Target, a FeoA-like domain-containing ferrous iron transporter protein from Bacillota: MLPTLSSLSPGQSARVRGLLPGCPMYRRFQDLGLIEGTLVRCLMKSPLGDPKAYLIRGAVIALRKSDSDTVTVDPAADAVPFMPTEQAVPHGAV

Starting binder, a nanobody: DVQLQASGGGSVQAGGSLRLSCVASQNISDFDLMGWYRQVPGSQRERVALILGDAPNYAGSVEGRFTISRDNAKNSIYLQMNNLKPEDSAVYYCRAYGANGYWGQGTQVTVSS

Here is the predicted structure of the unmutated complex.
Amino acid sequence: MLPTLSSLSPGQSARVRGLLPGCPMYRRFQDLGLIEGTLVRCLMKSPLGDPKAYLIRGAVIALRKSDSDTVTVDPAADAVPFMPTEQAVPHGAV
Amino acid sequence: DVQLQASGGGSVQAGGSLRLSCVASQNISDFDLMGWYRQVPGSQRERVALILGDAPNYAGSVEGRFTISRDNAKNSIYLQMNNLKPEDSAVYYCRAYGANGYWGQGTQVTVSS
């Protein structure tokens, strides 16, 4: 079973692997930049644990588990926080 | 469409406080996520604070100094800004996240050193 966006806790990052077949929001998610290789970060979760808010290419969106489960991710090889203003993340950090 | 009315900006000396308000034209309980952004001329808007339900999240530069809150009964969110610094000077915007993102009109905050 591949991990999905919904597996991220606040503060965690991952890179998008792709969208599951039959994703109802396929085109909308592609337009938001949920494409292979895009770095995404979980910023926060509601007090009930769902929905969660994600940072995607500088934009914030809230997704419920039913939607975030359609986006597969590769676990981040490093845990270096994405810098809020620029790409300061060291290459190759683990 | 949703209308958002931001207010509470003004001029203050460094170390001072201001409280921003954003009133919505419809029930803000319809929006899980709302927030405050700010913009200095010539720059992109930067995220200041978000509130998802009742859970807040802050940009690192304001954490510990700013507090976002939500009052669904008054259709409002607030930003309490304490220990203000000159670098906090900007136009502040509130935002509601629905099917489309909605922005309020800005309110100017000016912090003198």

The site centered on the target's strand residues Met44, Val60, Ile61 and Ala62, flanked by loops bearing Pro47, Pro51 and Arg64. Of the binder's three binding loops, CDR1 set Asp32 against Pro51 and Arg64, and Leu33 against Ala62. CDR2 gathered Leu50, Leu52 and Asn57 around Met44, while CDR3 placed Tyr97 on Val60.

All complexes were modeled, so the binding outcomes drawn from them were predictions rather than measurements. Numbering ran sequentially along each chain, without an antibody scheme, and every edit was to the binder.

## Trial 1

Valine in place of Ala55 and isoleucine in place of Pro56 were computed to be neutral. Val55 extended alanine's contact with target Pro47 to Met44 and Ser46. Hydrogen bonds appeared elsewhere, but binder Leu33 left target Ala62, so gains and losses may have canceled.

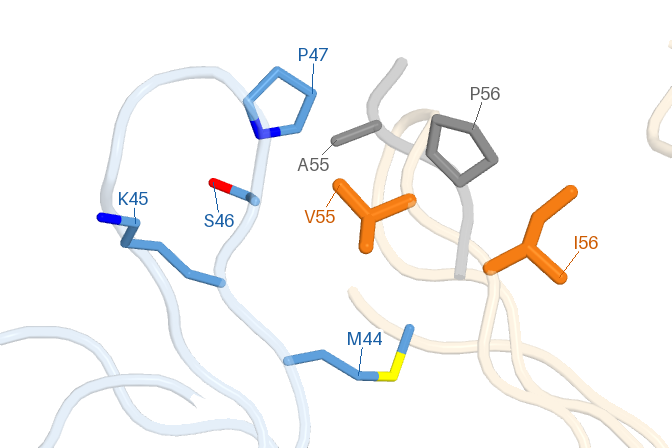
Val55 and Ile56 near target Met44 to Pro47, with old side chains gray, new ones orange and target residues blue. Here and below, any dashes link polar atoms that lie close in one sampled model; the text follows the consensus of the predictions, so the two can differ.

## Trial 2

Methionine in place of Leu52, serine in place of both Ala55 and Gly98, and aspartate in place of Asn57 made no appreciable computed difference. Met52 added target Ala53 to its neighbors, perhaps offset by lost packing against target Pro47 and Ala62.

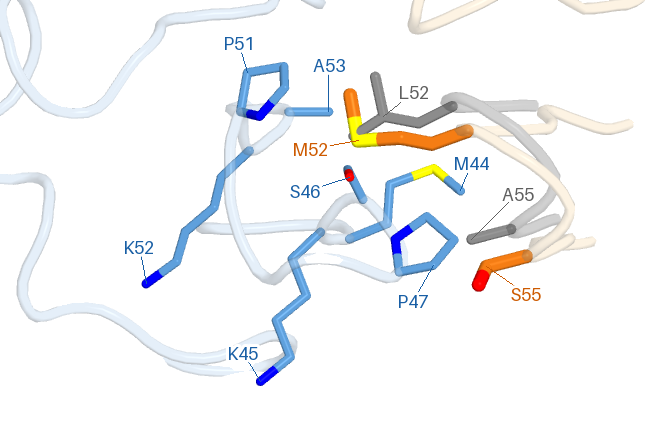
Met52 and Ser55 near target Met44, Pro47 and Ala53.

## Trial 3

Asparagine in place of Asp32, arginine in place of Leu33, lysine in place of Leu50 and glutamate in place of Asp54 were computed to be unfavorable. No reliable pose emerged. Plausible costs were removing the charge that paired with target Arg64 and putting charges where leucines had met nonpolar surface.

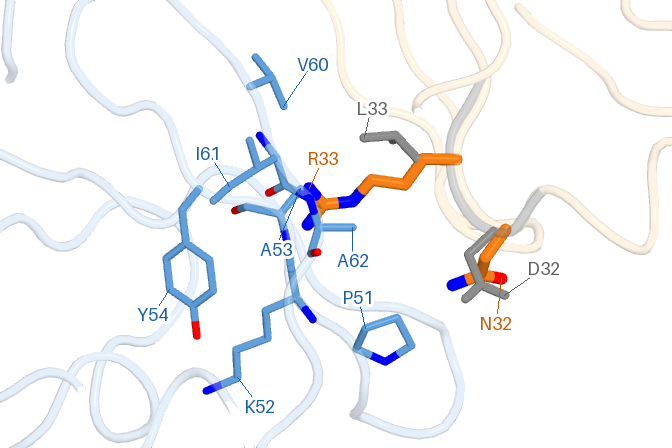
Arg33 and Asn32 overlaid on the earlier pose, near target Pro51 and Ala62.

## Trial 4

With phenylalanine in place of Leu33, tyrosine in place of Leu50, proline in place of Ala55 and lysine in place of Tyr97, the computed outcome was unfavorable. Four packing residues changed at once, and the binder's placement became too uncertain to single one out.

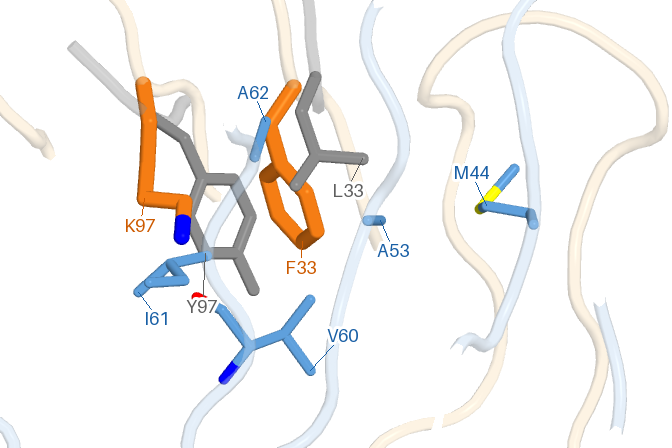
Phe33 and Lys97 overlaid on the earlier pose, near target Val60 and Ala62.

## Trial 5

Methionine in place of Leu52 and serine in place of Gly101 were computed to be favorable, and this variant became the current lead. Met52 kept leucine's contacts with target Met44, Lys45, Ser46, Pro51 and Lys52 and added Ala53, suggesting that a longer, flexible chain fitted better. Ser101 made no lasting contact, yet Met52 had also appeared in neutral trial 2, so neither earned sole credit.

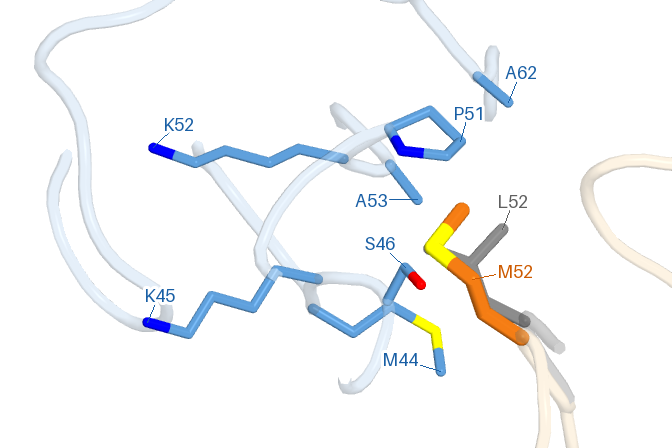
Met52 among target Met44, Pro51 and Ala53.

## Trial 6

Asparagine in place of Ile51, tryptophan in place of Ala55 and serine in place of Asn57 were computed to be strongly unfavorable. The complex was poorly defined, though tryptophan may have been too large for alanine's spot beside target Pro47.

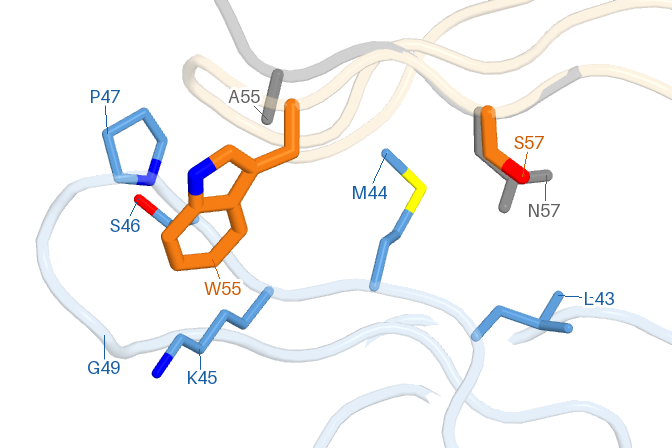
Trp55 and Ser57 overlaid on the earlier pose, near target Met44 and Pro47.

## Trial 7

Asparagine in place of Asp32, phenylalanine in place of Ile51, isoleucine in place of Ala55 and arginine in place of Ala99 gave a very unfavorable computed result. No trustworthy contacts could be read. Asparagine matched aspartate's size but lacked its charge, again suggesting a need for the salt bridge to target Arg64.

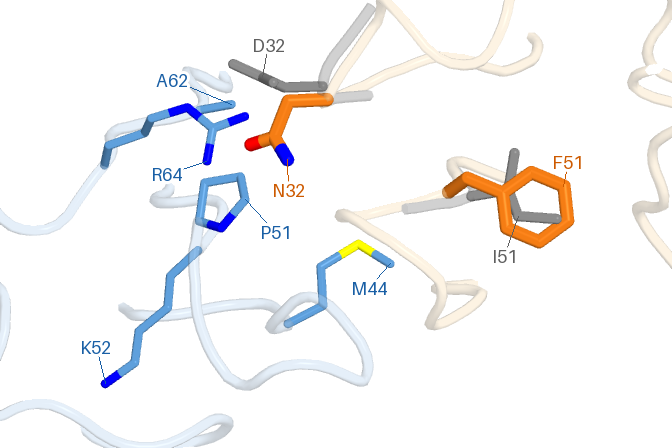
Asn32 and Phe51 overlaid on the earlier pose, near target Met44 and Arg64.

## Trial 8

Isoleucine in place of Leu33, glutamine in place of Asp54 and tyrosine in place of Ala55 were computed to be highly unfavorable. The pose was unresolved, but as in trial 6, a large ring at position 55 may have crowded target Pro47.

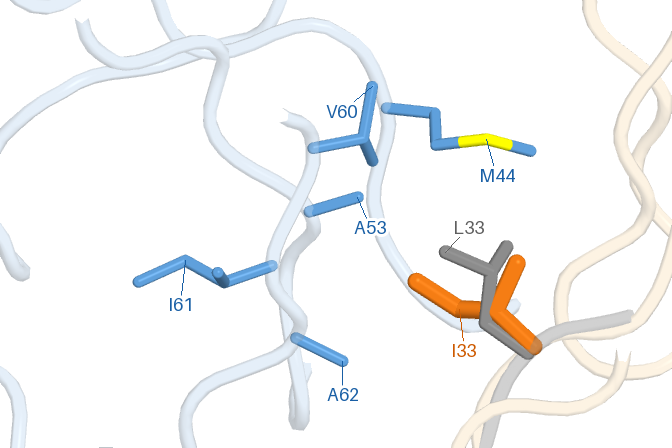
Ile33 overlaid on the earlier pose, near target Met44, Val60 and Ala62.

## Trial 9

Serine in place of each of Asp54, Ala55, Tyr97 and Ala99 was computed to be favorable, and all four entered the current lead. Ser55 only grazed target residues 44 to 47, and Ser97 gave up tyrosine's packing on target Val60. However, the binder shifted and its Arg95 hydrogen-bonded to Val60's backbone. The new seating may have outweighed the lost packing.

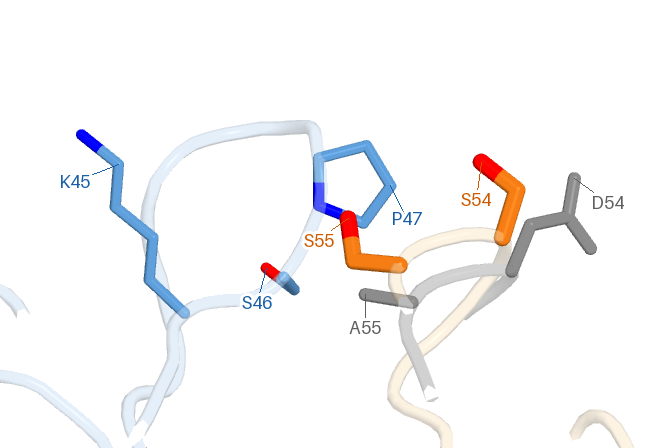
Ser54 and Ser55 beside target Lys45, Ser46 and Pro47.

## Trial 10

Isoleucine in place of Asp32, phenylalanine in place of Ile51 and lysine in place of Asn57 were computed to be strongly unfavorable. No dependable pose formed, possibly because the edits removed both the partner of target Arg64 and an amide that, in the current lead, bonded to target Leu43's backbone.

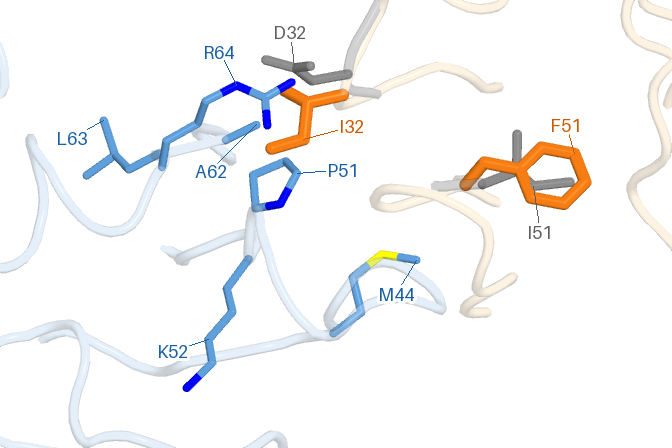
Ile32 and Phe51 overlaid on the earlier pose, near target Met44 and Arg64.

## Trial 11

For tyrosine in place of Asp32, arginine in place of Tyr58 and alanine in place of Ser99, the computed effect was very unfavorable. Placement was uncertain. Earlier leads had carried Ala99, and Tyr58 had no stable target contact, leaving the lost salt bridge as the likeliest cause.

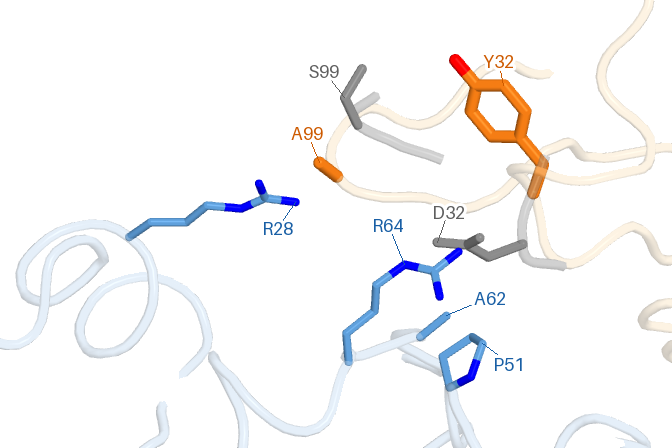
Ala99 and Tyr32 overlaid on the earlier pose, near target Arg28 and Arg64.

## Trial 12

Phenylalanine in place of Asp32, valine in place of Gly53, arginine in place of Tyr58 and leucine in place of Arg95 were computed to be highly unfavorable. No convincing complex emerged, perhaps because nonpolar side chains at 32 and 95 could not keep the polar links to target Arg64 and Val60.

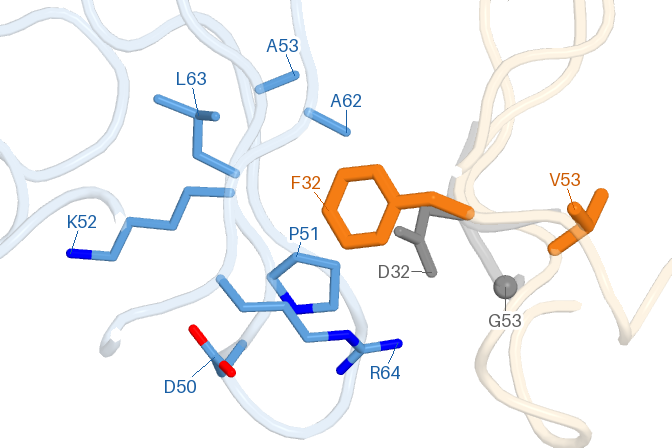
Phe32 and Val53 overlaid on the earlier pose, near target Pro51 and Arg64.

## Trial 13

Leucine in place of Met34, aspartate in place of both Ser54 and Asn57, and threonine in place of Pro56 were computed to be strongly unfavorable. Asp57 stayed against target Met44 but lost the hydrogen bond to Leu43, while binder Ser55 gained one to target Lys45. This exchange hardly explained so large a drop, especially as Asp57 had been tolerated in trial 2.

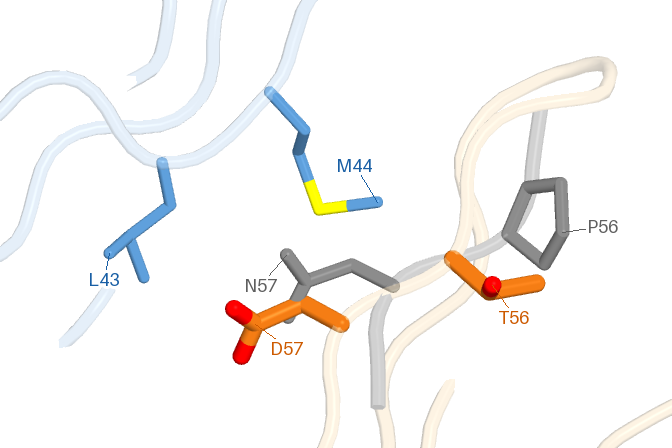
Asp57 and Thr56 beside target Leu43 and Met44.

## Trial 14

Threonine in place of Pro56, tyrosine in place of Ser97 and serine in place of Gly98 were computed to be favorable and joined the current lead. The restored tyrosine lay against target Ile61 and Ala62, where serine had made no lasting contact, although binder Leu50 left target Val60. Binder Ser55 bonded to target Lys45's backbone, as in trial 13. Both variants carried Thr56, suggesting that replacing the rigid proline let the loop adjust.

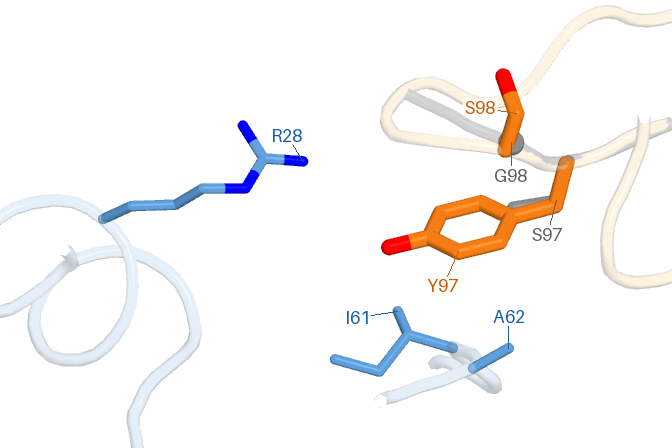
Tyr97 and Ser98 near target Arg28, Ile61 and Ala62, with the old binder overlaid on the new pose.

## Trial 15

Glutamate in place of Asp32, threonine in place of Ser54, histidine in place of Asn57 and leucine in place of Tyr97 had an unfavorable computed effect. Glu32 preserved the bridge to target Arg64 but moved from Pro51 to Ala62, and Leu97 kept only target Ile61. Although other contacts formed, the longer acid and missing ring may have fitted less well.

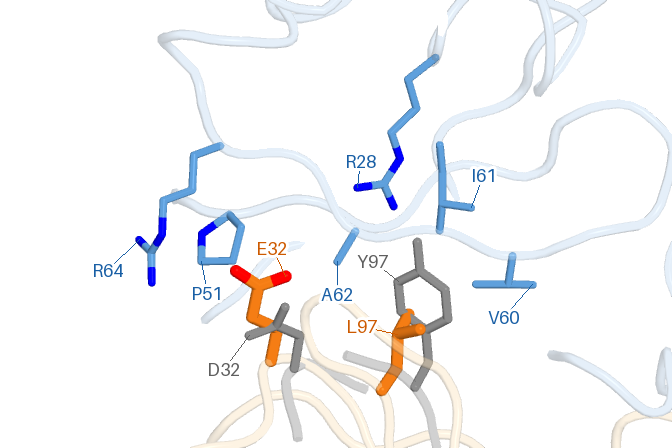
Leu97 and Glu32 near target Ile61, Ala62 and Arg64.

## Trial 16

Tryptophan in place of Asp32, phenylalanine in place of Met52, leucine in place of Ser55 and methionine in place of Ser101 were computed to be very unfavorable. The binder found no clear position. Every edit added bulk at a contact, so crowding may have compounded the loss of the salt bridge.

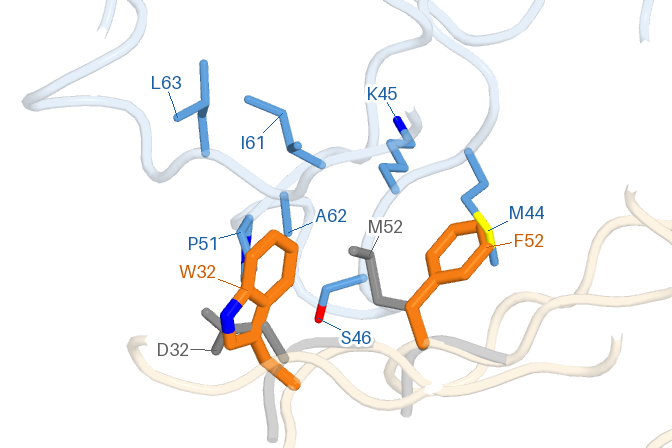
Phe52 and Trp32 overlaid on the earlier pose, near target Met44 and Pro51.

## Trial 17

With tryptophan in place of Ser101 and arginine in place of Tyr102, the computed outcome was strongly unfavorable. In the current lead Ser101 rested on target Pro90, whereas neither new residue held a contact. The pose shifted and binder Arg95 lost its bond to target Val60, suggesting that this end of CDR3 helped seat the rest.

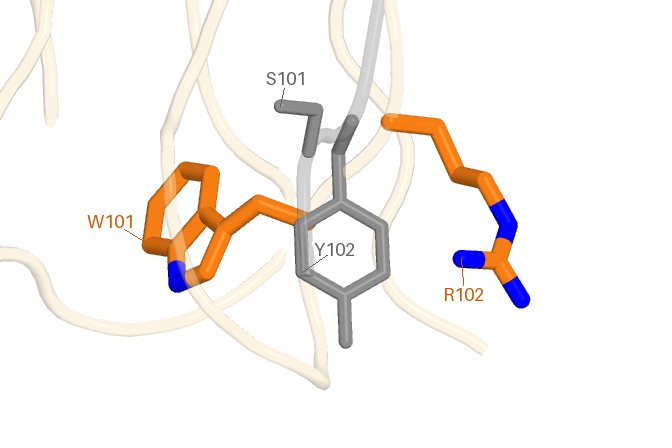
Trp101 and Arg102, with the old binder overlaid on the new pose and no target residue close enough to draw.

## Trial 18

Methionine in place of Ser54 and isoleucine in place of Asn57 were computed to be highly unfavorable. Ile57 reached target Leu43 as well as Met44, and the binder shifted into new packing elsewhere. Its Arg95 and Tyr97, however, lost their hold on target residues 60 to 62, which the added packing apparently could not replace.

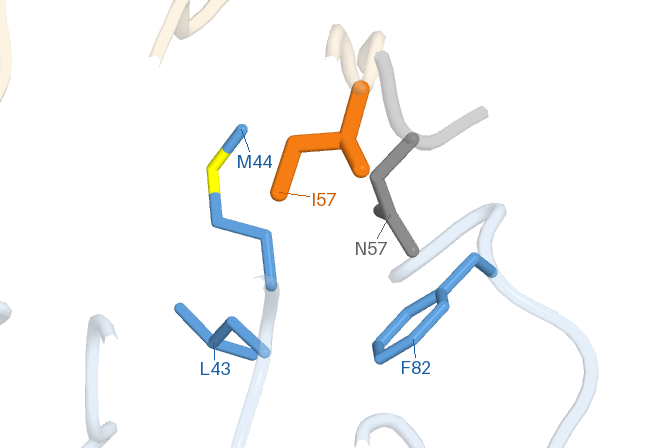
Ile57 beside target Leu43, Met44 and Phe82.

## Trial 19

Tryptophan in place of Leu50 and serine in place of Tyr97 were computed to be strongly unfavorable. No reliable pose remained. Since Ser97 had belonged to an earlier lead, tryptophan crowding target Met44 seemed the likelier cause, though losing tyrosine's packing may have contributed.

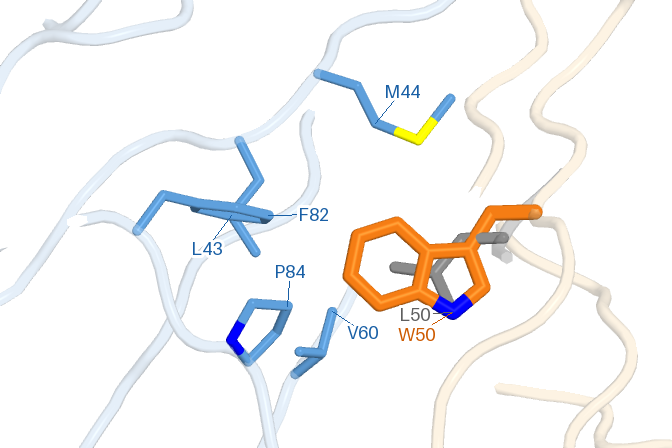
Trp50 overlaid on the earlier pose, near target Met44 and Val60.

## The design and the site

The best design came from trial 14: DVQLQASGGGSVQAGGSLRLSCVASQNISDFDLMGWYRQVPGSQRERVALIMGSSTNYAGSVEGRFTISRDNAKNSIYLQMNNLKPEDSAVYYCRAYSSNSYWGQGTQVTVSS

It carried Met52, Thr56 and new serines at 54, 55, 98, 99 and 101, and was computed to be far more favorable than the start, with moderate confidence in its interface. Outside the loops, binder Arg47 formed a salt bridge with target Glu86, and binder Tyr37 and Trp103 rested on target Ala88.

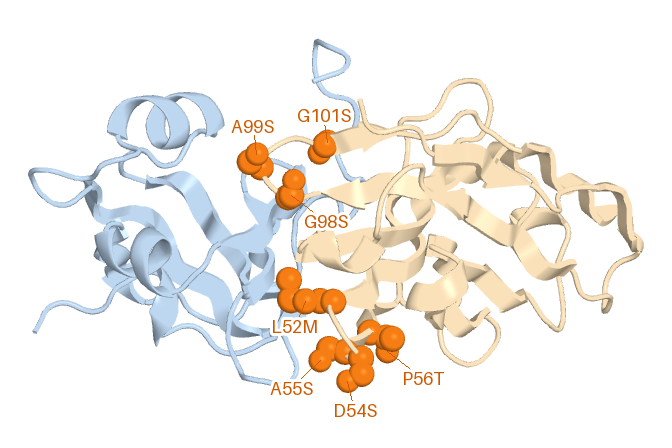
The final complex, with the target pale blue, the binder pale orange and side chains differing from the start as orange spheres.

Because edits always came in groups, individual preferences remained inferences. The predictions favored a short acid at binder position 32 facing target Arg64, with leucine at 50, flexible methionine at 52 and asparagine at 57 around target Met44. They also favored Arg95 and Tyr97 along the target strand from Val60 to Ala62, and small serines at 55 and 101 beside target Lys45 and Pro90. They disfavored designs that removed the charge at 32, put large rings at 50, 55 or 101, or gained nonpolar contact at the expense of the CDR3 anchors.